Our target is an ESX-1 secretion-associated protein from Pseudonocardiaceae. The site we are looking at is mostly helical, with a mix of nonpolar, polar and charged side chains.

Here is the target: MANFSADPRAMEVIAEGYSSIAAKMYQICELGQDRVDLLLEACGDDEMGEEIKGNLHAPAAKIEGAFTSISTVVENQTNVTKGMAAQLAAAESANVVNVHKGLKR

And here is our starting design, a 68-residue minibinder: MKKKKKKKILKKLIKDVKLLASFLEDIIKDIDSNEDFRPFRAYFRAALYALYKFIKAIEEELKEKKKE

Backbone model:
């Protein structure tokens, strides 16, 4: 979307799409954690294990961090977008009510 | 630790990491095809690239048995 739409329904659709991606990222984070555990088991405590751990641990940790950061960012964007949609919907309802009513205090 | 056992574990690890990469590739197709997901594109691509580098590093460990 080149510019944000003020349509709350469009924002809700976008937020639902973000939620679907977040759910997939959660599954990937769980699977990725199991792979770090498997890597640690493979390393053992001998010289070959220490060399493998030294070569692979940092990239594995970066992957886990990236997946966790992505899940957090997507979840935060989902919540913000849903909140904005709710505020816009409330403002639209207030404007419609004011136009149709003639009465004020 | 026995070399055969470590090699079996690393082969299992690389198979599972390739599966992870394939899941992420599918998500990236959705992200690339939808402009609403533009803010996420760089994050997901960086994660995929890190997975590819990890796979390559495991492949090197499977080939190279000696320190150089």
């Amino acid at each position: 979307m080149a510019n944000f739409s003020a349509d709350p329904r469009a924002m809700e659709v976008i937020a639902e799409g973000y939620s679907s991606i977040a759910a997939k990222m959660y599954q990937i984070c769980e699977l990725g954690q199991d792979r770090v555990d498997l890597l640690l088991e493979a390393c053992g405590d001998d010289e070959m294990g220490e060399e493998i751990k030294g070569n692979l641990h940092a990239p594995a940790a970066k992957i886990e961090g990236a997946f966790t950061s992505i899940s957090t960012v997507v979840e935060n964007q989902t919540n913000v977008t849903k909140g904005m949609a709710a505020q816009l919907a409330a403002a639209e309802s207030a404007n419609v009510v004011n136009v149709h009513k003639g009465l004020k205090r | 630790m026995k070399k055969k056992k470590k090699k079996k574990i690393l082969k299992k690890l690389i198979k599972d990491v390739k599966l992870l990469a394939s899941f992420l590739e599918d998500i990236i197709k959705d992200i690339d095809s939808n402009e609403d997901f533009r803010p996420f594109r760089a994050y997901f691509r960086a994660a995929l690239y890190a997975l590819y580098k990890f796979i390559k590093a495991i492949e090197e460990e499977l080939k190279e048995k000696k320190k150089e």

Every structure and outcome that follows is computed, not measured in an assay. Each candidate edits the working design, meaning the best binder so far.

We begin with Lys12→Arg + Asp36→Trp + Phe40→Trp + Phe54→Leu, spanning the binder's two helices and the loop between them. The start has no reliable placement on the target, so the old contacts are unknown. This candidate underperforms in silico, and its equally uncertain pose offers no explanation.

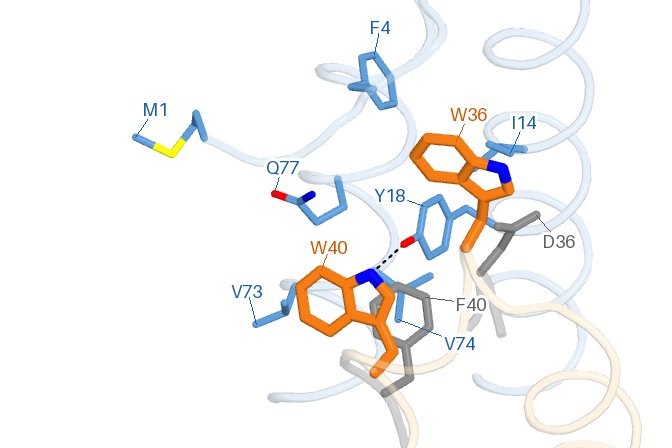
Phe40→Trp and Asp36→Trp near target Ile14, Tyr18 and Val74, with old side chains gray, new ones orange and target residues blue. Throughout, dashed lines are the polar contacts of just the one model drawn; some don't hold up in repeat predictions, and the text doesn't count them.

Next comes Asp30→Glu + Ile31→Thr + Ile58→Leu, two edits in the first helix and one in the second. The set is predicted to destabilize the complex. Threonine suits helices less well than isoleucine, but we have no trustworthy contacts to consult.

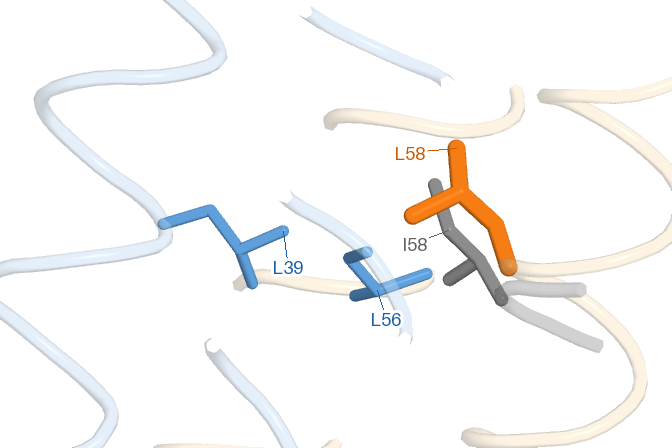
Ile58→Leu beside target Leu39 and Leu56.

Phe40→Tyr + Ala47→Phe + Phe54→Ile redistributes the aromatic rings along the second helix. It underperforms in silico, again with a pose too doubtful to interpret.

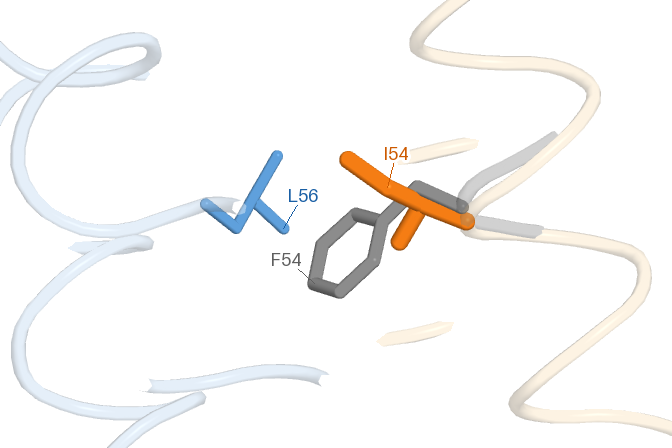
Phe54→Ile near target Leu56, with the old binder overlaid on the new pose.

Leu20→Ala + Phe40→Tyr trims a first-helix side chain and adds a hydroxyl to a second-helix ring. The pair is predicted to destabilize the complex, and the binder's placement remains unresolved.

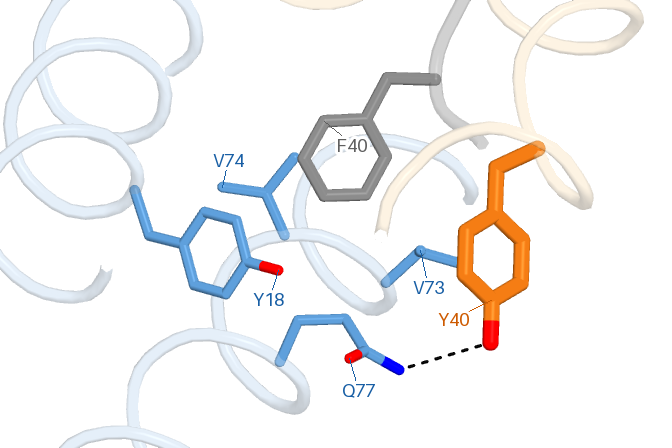
Phe40→Tyr with target Tyr18, Val73, Val74 and Gln77.

Now take Lys6→Pro + Phe44→Tyr + Glu61→Asp, all within helices. This candidate underperforms in silico. Proline and aspartate are poor helix formers, though without a credible pose that explanation is a guess.

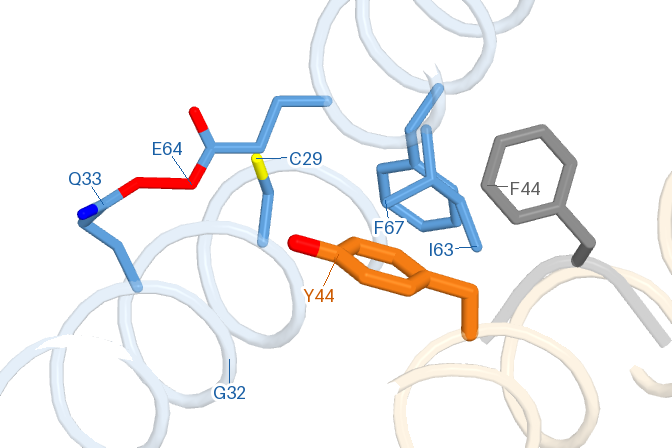
Phe44→Tyr near target Gln33 and Phe67, with the old binder overlaid on the new pose.

Still on the starting sequence, Leu20→Met + Tyr43→Pro changes one residue in each helix. It outperforms the start in silico and becomes the working design. We now have a pose to read: Met20 lies against target Ile28, Leu31 and Gly32, and Pro43 meets target Val73. Flexible methionine may fit the space beside glycine, and proline is often tolerated early in a helix, but either edit could be responsible.

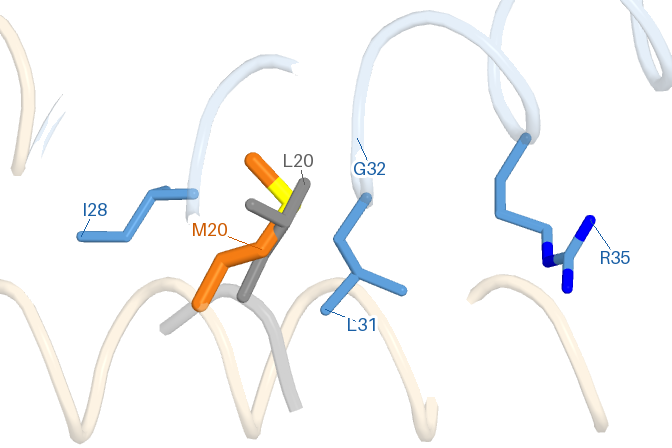
Leu20→Met among target Ile28, Leu31 and Gly32.

On that background we try Leu24→Val + Asp30→Glu + Ala50→His + Lys65→Arg. Leu24 grazes target Ile28 and Phe67, Asp30 forms a salt bridge with target Lys24, Ala50 touches target Ile63, and Lys65 has no lasting partner. The candidate outperforms in silico by a wide margin, and all four edits carry forward.

Val24 settles against target Phe67, Glu30 keeps the bridge and adds target Ile21, and His50 reaches target Lys62 as well as Ile63. Arg65 rests on target Met48 and pairs with target Glu51. The gain plausibly reflects better packing along both helices plus the new charge pair.

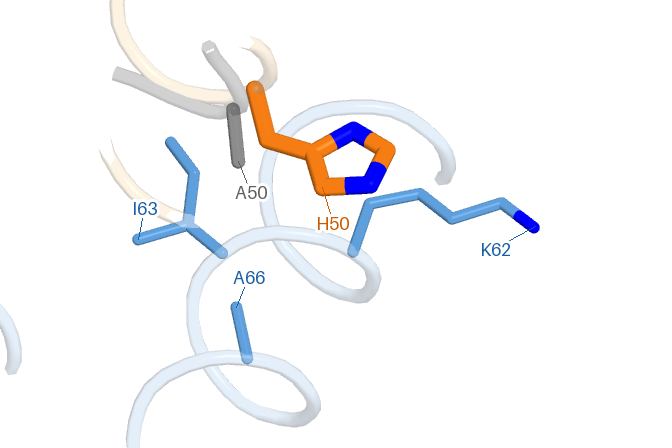
Ala50→His beside target Lys62, Ile63 and Ala66.

Consider Leu10→Glu + Phe37→Trp + Phe54→Met. Leu10 contacts target Ile52, and the loop's Phe37 covers target Gly17, Tyr18 and Ile21. Phe54 sits among target Val36, Leu56, Pro59, Ala60 and Ile63. These edits are predicted to destabilize the complex severely. The pose becomes uncertain, perhaps because a charge enters a nonpolar contact while two aromatic contacts are reshaped.

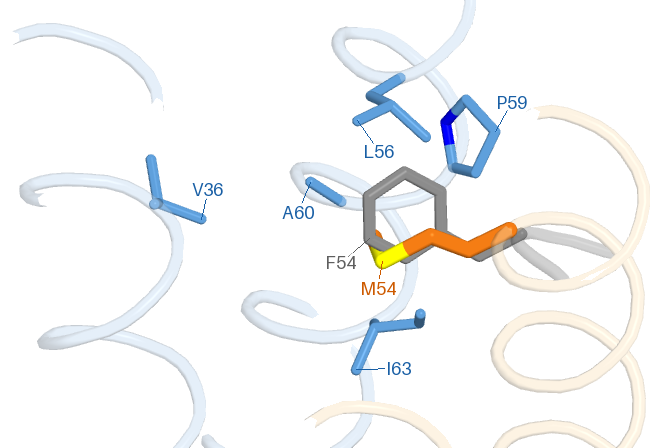
Phe54→Met among target Val36, Leu56, Pro59 and Ile63.

In Lys3→Leu + Leu13→Phe, both on the first helix, the old lysine touches target Met48 and the old leucine target Val36 and Leu39. The pair underperforms badly in silico. Both positions keep their partners, and Phe13 even adds target Arg35, but binder Ile9 loses target Leu39 and Cys43. The larger ring may be lifting the neighboring helical turn away.

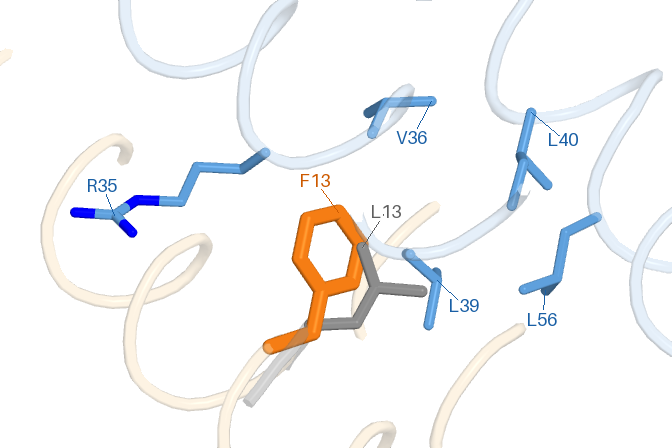
Leu13→Phe against target Arg35, Val36 and Leu39.

Leu13→Arg + Asp16→Asn replaces the same leucine, along with an aspartate that is salt-bridged to target Arg35. The prediction is a strongly destabilized complex. No dependable pose remains, possibly because arginine brings positive charge onto a nonpolar patch close to the target's own arginine.

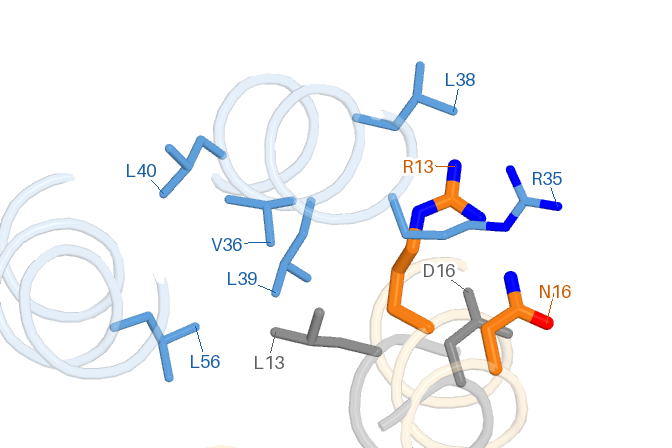
Leu13→Arg and Asp16→Asn near target Arg35, Val36 and Leu39.

What about Lys2→His + Glu30→Arg? Lys2 only brushes target Asp46, while Glu30 contacts target Ile21 and bridges to target Lys24. In silico this is roughly a tie, and the working design stays. His2 finds no regular partner, and Arg30 puts a like charge near that lysine, which suggests the bridge contributes little.

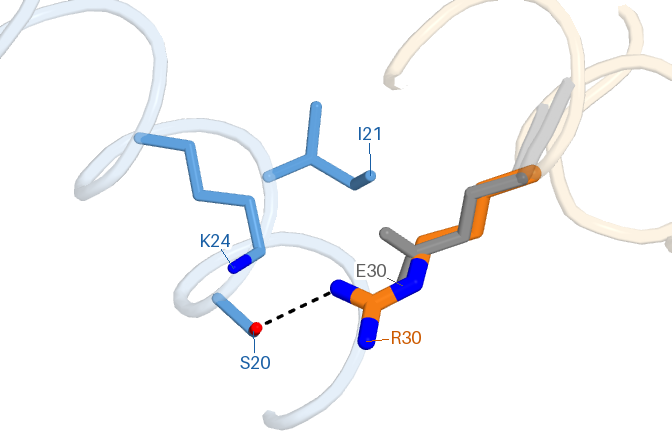
Glu30→Arg beside target Ile21 and Lys24.

Lys2→Trp + Ile9→Leu revisits binder Lys2 and alters an isoleucine lying across target Leu39, Ala42 and Cys43. It is predicted to destabilize the complex. Trp2 picks up target Met48, but Leu9 retains only target Ala42, so the side chain's branching may matter here.

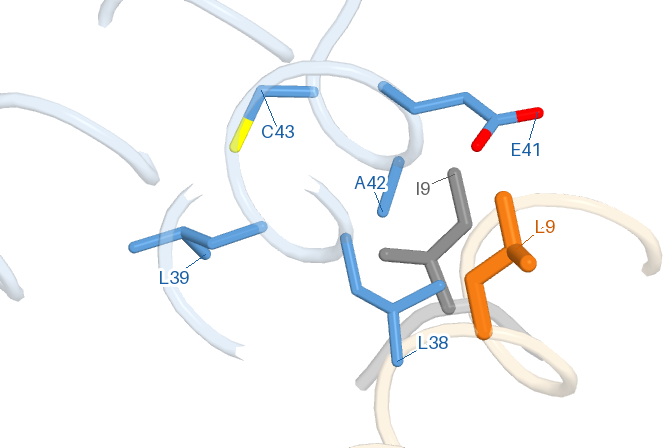
Ile9→Leu with target Leu39, Ala42 and Cys43.

We turn to Met1→Ser + Asp16→Val + Phe40→Leu. Met1 has no settled contact, Asp16 pairs with target Arg35, and Phe40 touches target Tyr18, Ile21, Val73, Val74 and Gln77. This candidate is predicted to stabilize the complex and becomes the working design.

Ser1 stays free, Val16 trades the salt bridge for packing against the same arginine, and Leu40 keeps target Tyr18, Ile21 and Val74. Leucine may fit more comfortably despite touching less, or valine may suit the arginine's hydrocarbon stem. We cannot separate their effects.

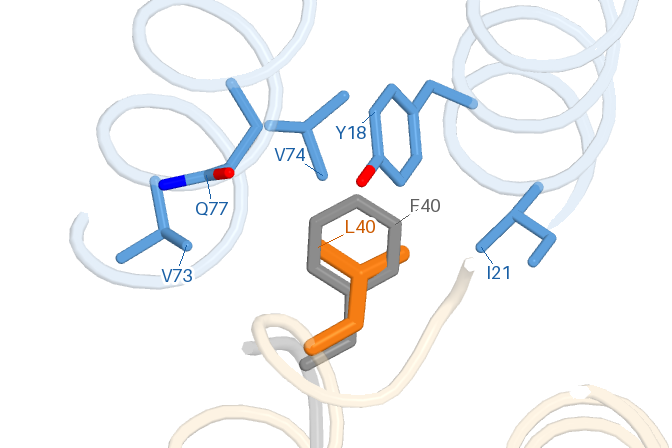
Phe40→Leu among target Tyr18, Ile21 and Val74.

Then comes Leu13→Glu + Met20→Ala + Leu40→Glu + Phe54→Leu. In order, the old residues occupy the target's patches around Val36, Ile28, Tyr18 and Leu56. The candidate underperforms heavily in silico. Its pose can no longer be trusted, probably because two nonpolar contacts receive charges while two others shrink.

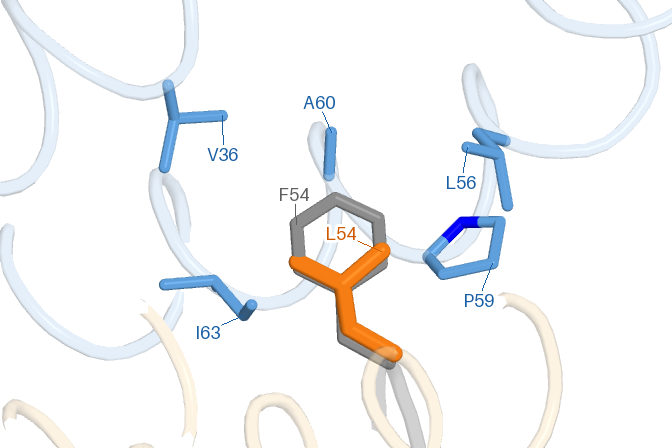
Phe54→Leu near target Val36, Leu56 and Ile63, with the variant overlaid on the earlier pose.

Lys12→Glu + Lys67→Asn changes one lysine that leans on target Leu39 and another, near the binder's end, with no consistent partner. Predicted stability is about unchanged, so neither edit is kept. Glu12 still touches that leucine, presumably through its methylene groups, which either charge can supply.

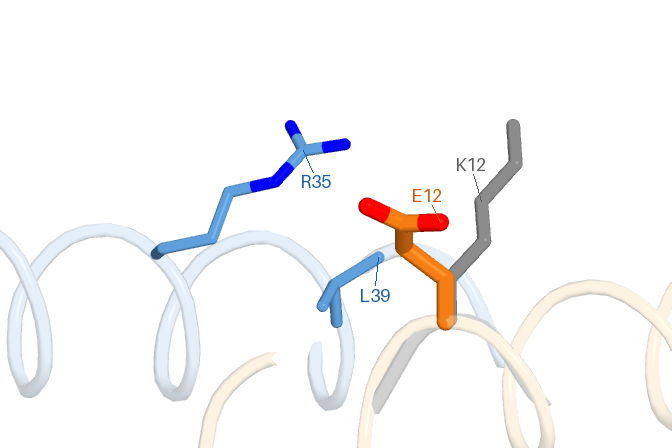
Lys12→Glu beside target Arg35 and Leu39.

For Met20→Tyr + Pro43→Leu, the methionine starts against target Ile28, Gly32 and Phe67, and the proline against target Ile70 and Val73. The pair underperforms in silico. Leu43 preserves both partners, whereas Tyr20 holds only target Gly32, hinting that a rigid ring follows this surface less well than methionine.

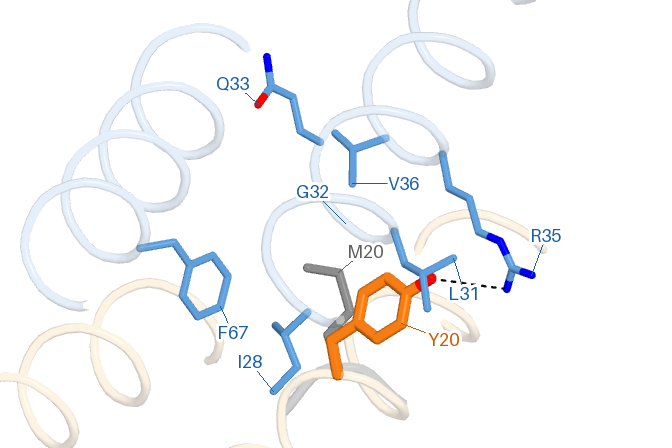
Met20→Tyr among target Ile28, Gly32 and Phe67.

Now look at Ile9→Met + Phe44→Leu + Ala57→Gly. Ile9 spans target Leu39, Ala42 and Cys43, Phe44 meets target Ile21, Met25 and Ile70, and Ala57 skims target Leu56 and Pro59. Together the edits are predicted to destabilize the complex. Met9 keeps just target Ala42, and Leu44 just target Ile70. Lost packing is a likely cause, and glycine may also loosen the helix.

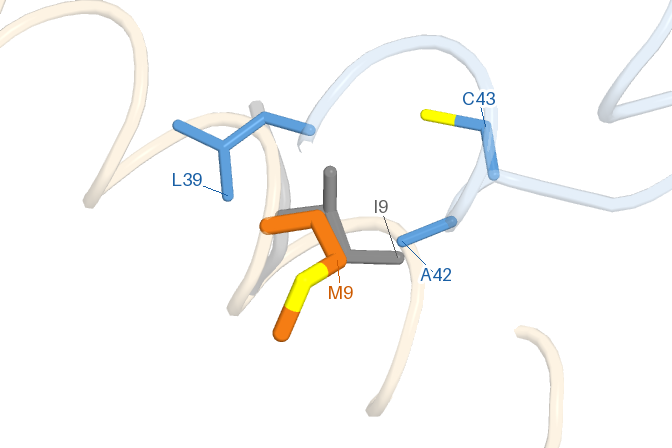
Ile9→Met against target Leu39, Ala42 and Cys43.

The best design overall therefore carries Met1→Ser + Asp16→Val + Leu20→Met + Leu24→Val + Asp30→Glu + Phe40→Leu + Tyr43→Pro + Ala50→His + Lys65→Arg. It far outperforms the start in silico, with a confidently predicted interface.

Here is its sequence: SKKKKKKKILKKLIKVVKLMASFVEDIIKEIDSNEDFRPLRAPFRAALYHLYKFIKAIEEELKERKKE

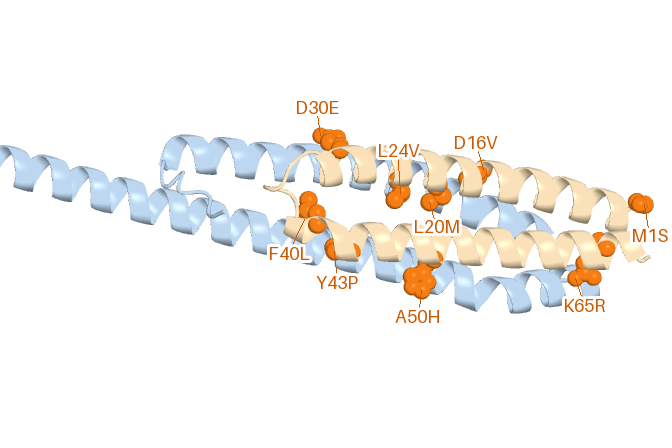
The final complex, with the target pale blue, the binder pale orange and side chains changed from the start as orange spheres.

So what does this target want? The predictions favor a long nonpolar face with closely fitted side chains, though each preference is inferred from grouped edits. On the binder's first helix, that means branched Ile9 and Leu13 around target Leu39, flexible Met20 beside target Gly32, and compact valines at 16 and 24. Phe37 in the loop and Leu40 just after it cover target Tyr18 and Ile21. Along the second helix, Pro43 and Phe44 meet target Ile70, while His50 and aromatic Phe54 flank target Ile63.

Charge appears best placed around that face, as where binder Arg65 meets target Glu51, and reversals at binder positions 12 and 30 seem tolerated. The predictions disfavor charges at binder positions 10, 13 and 40, aromatic rings at 13 and 20, substitutes for isoleucine at 9, and giving up the phenylalanines at 44 and 54.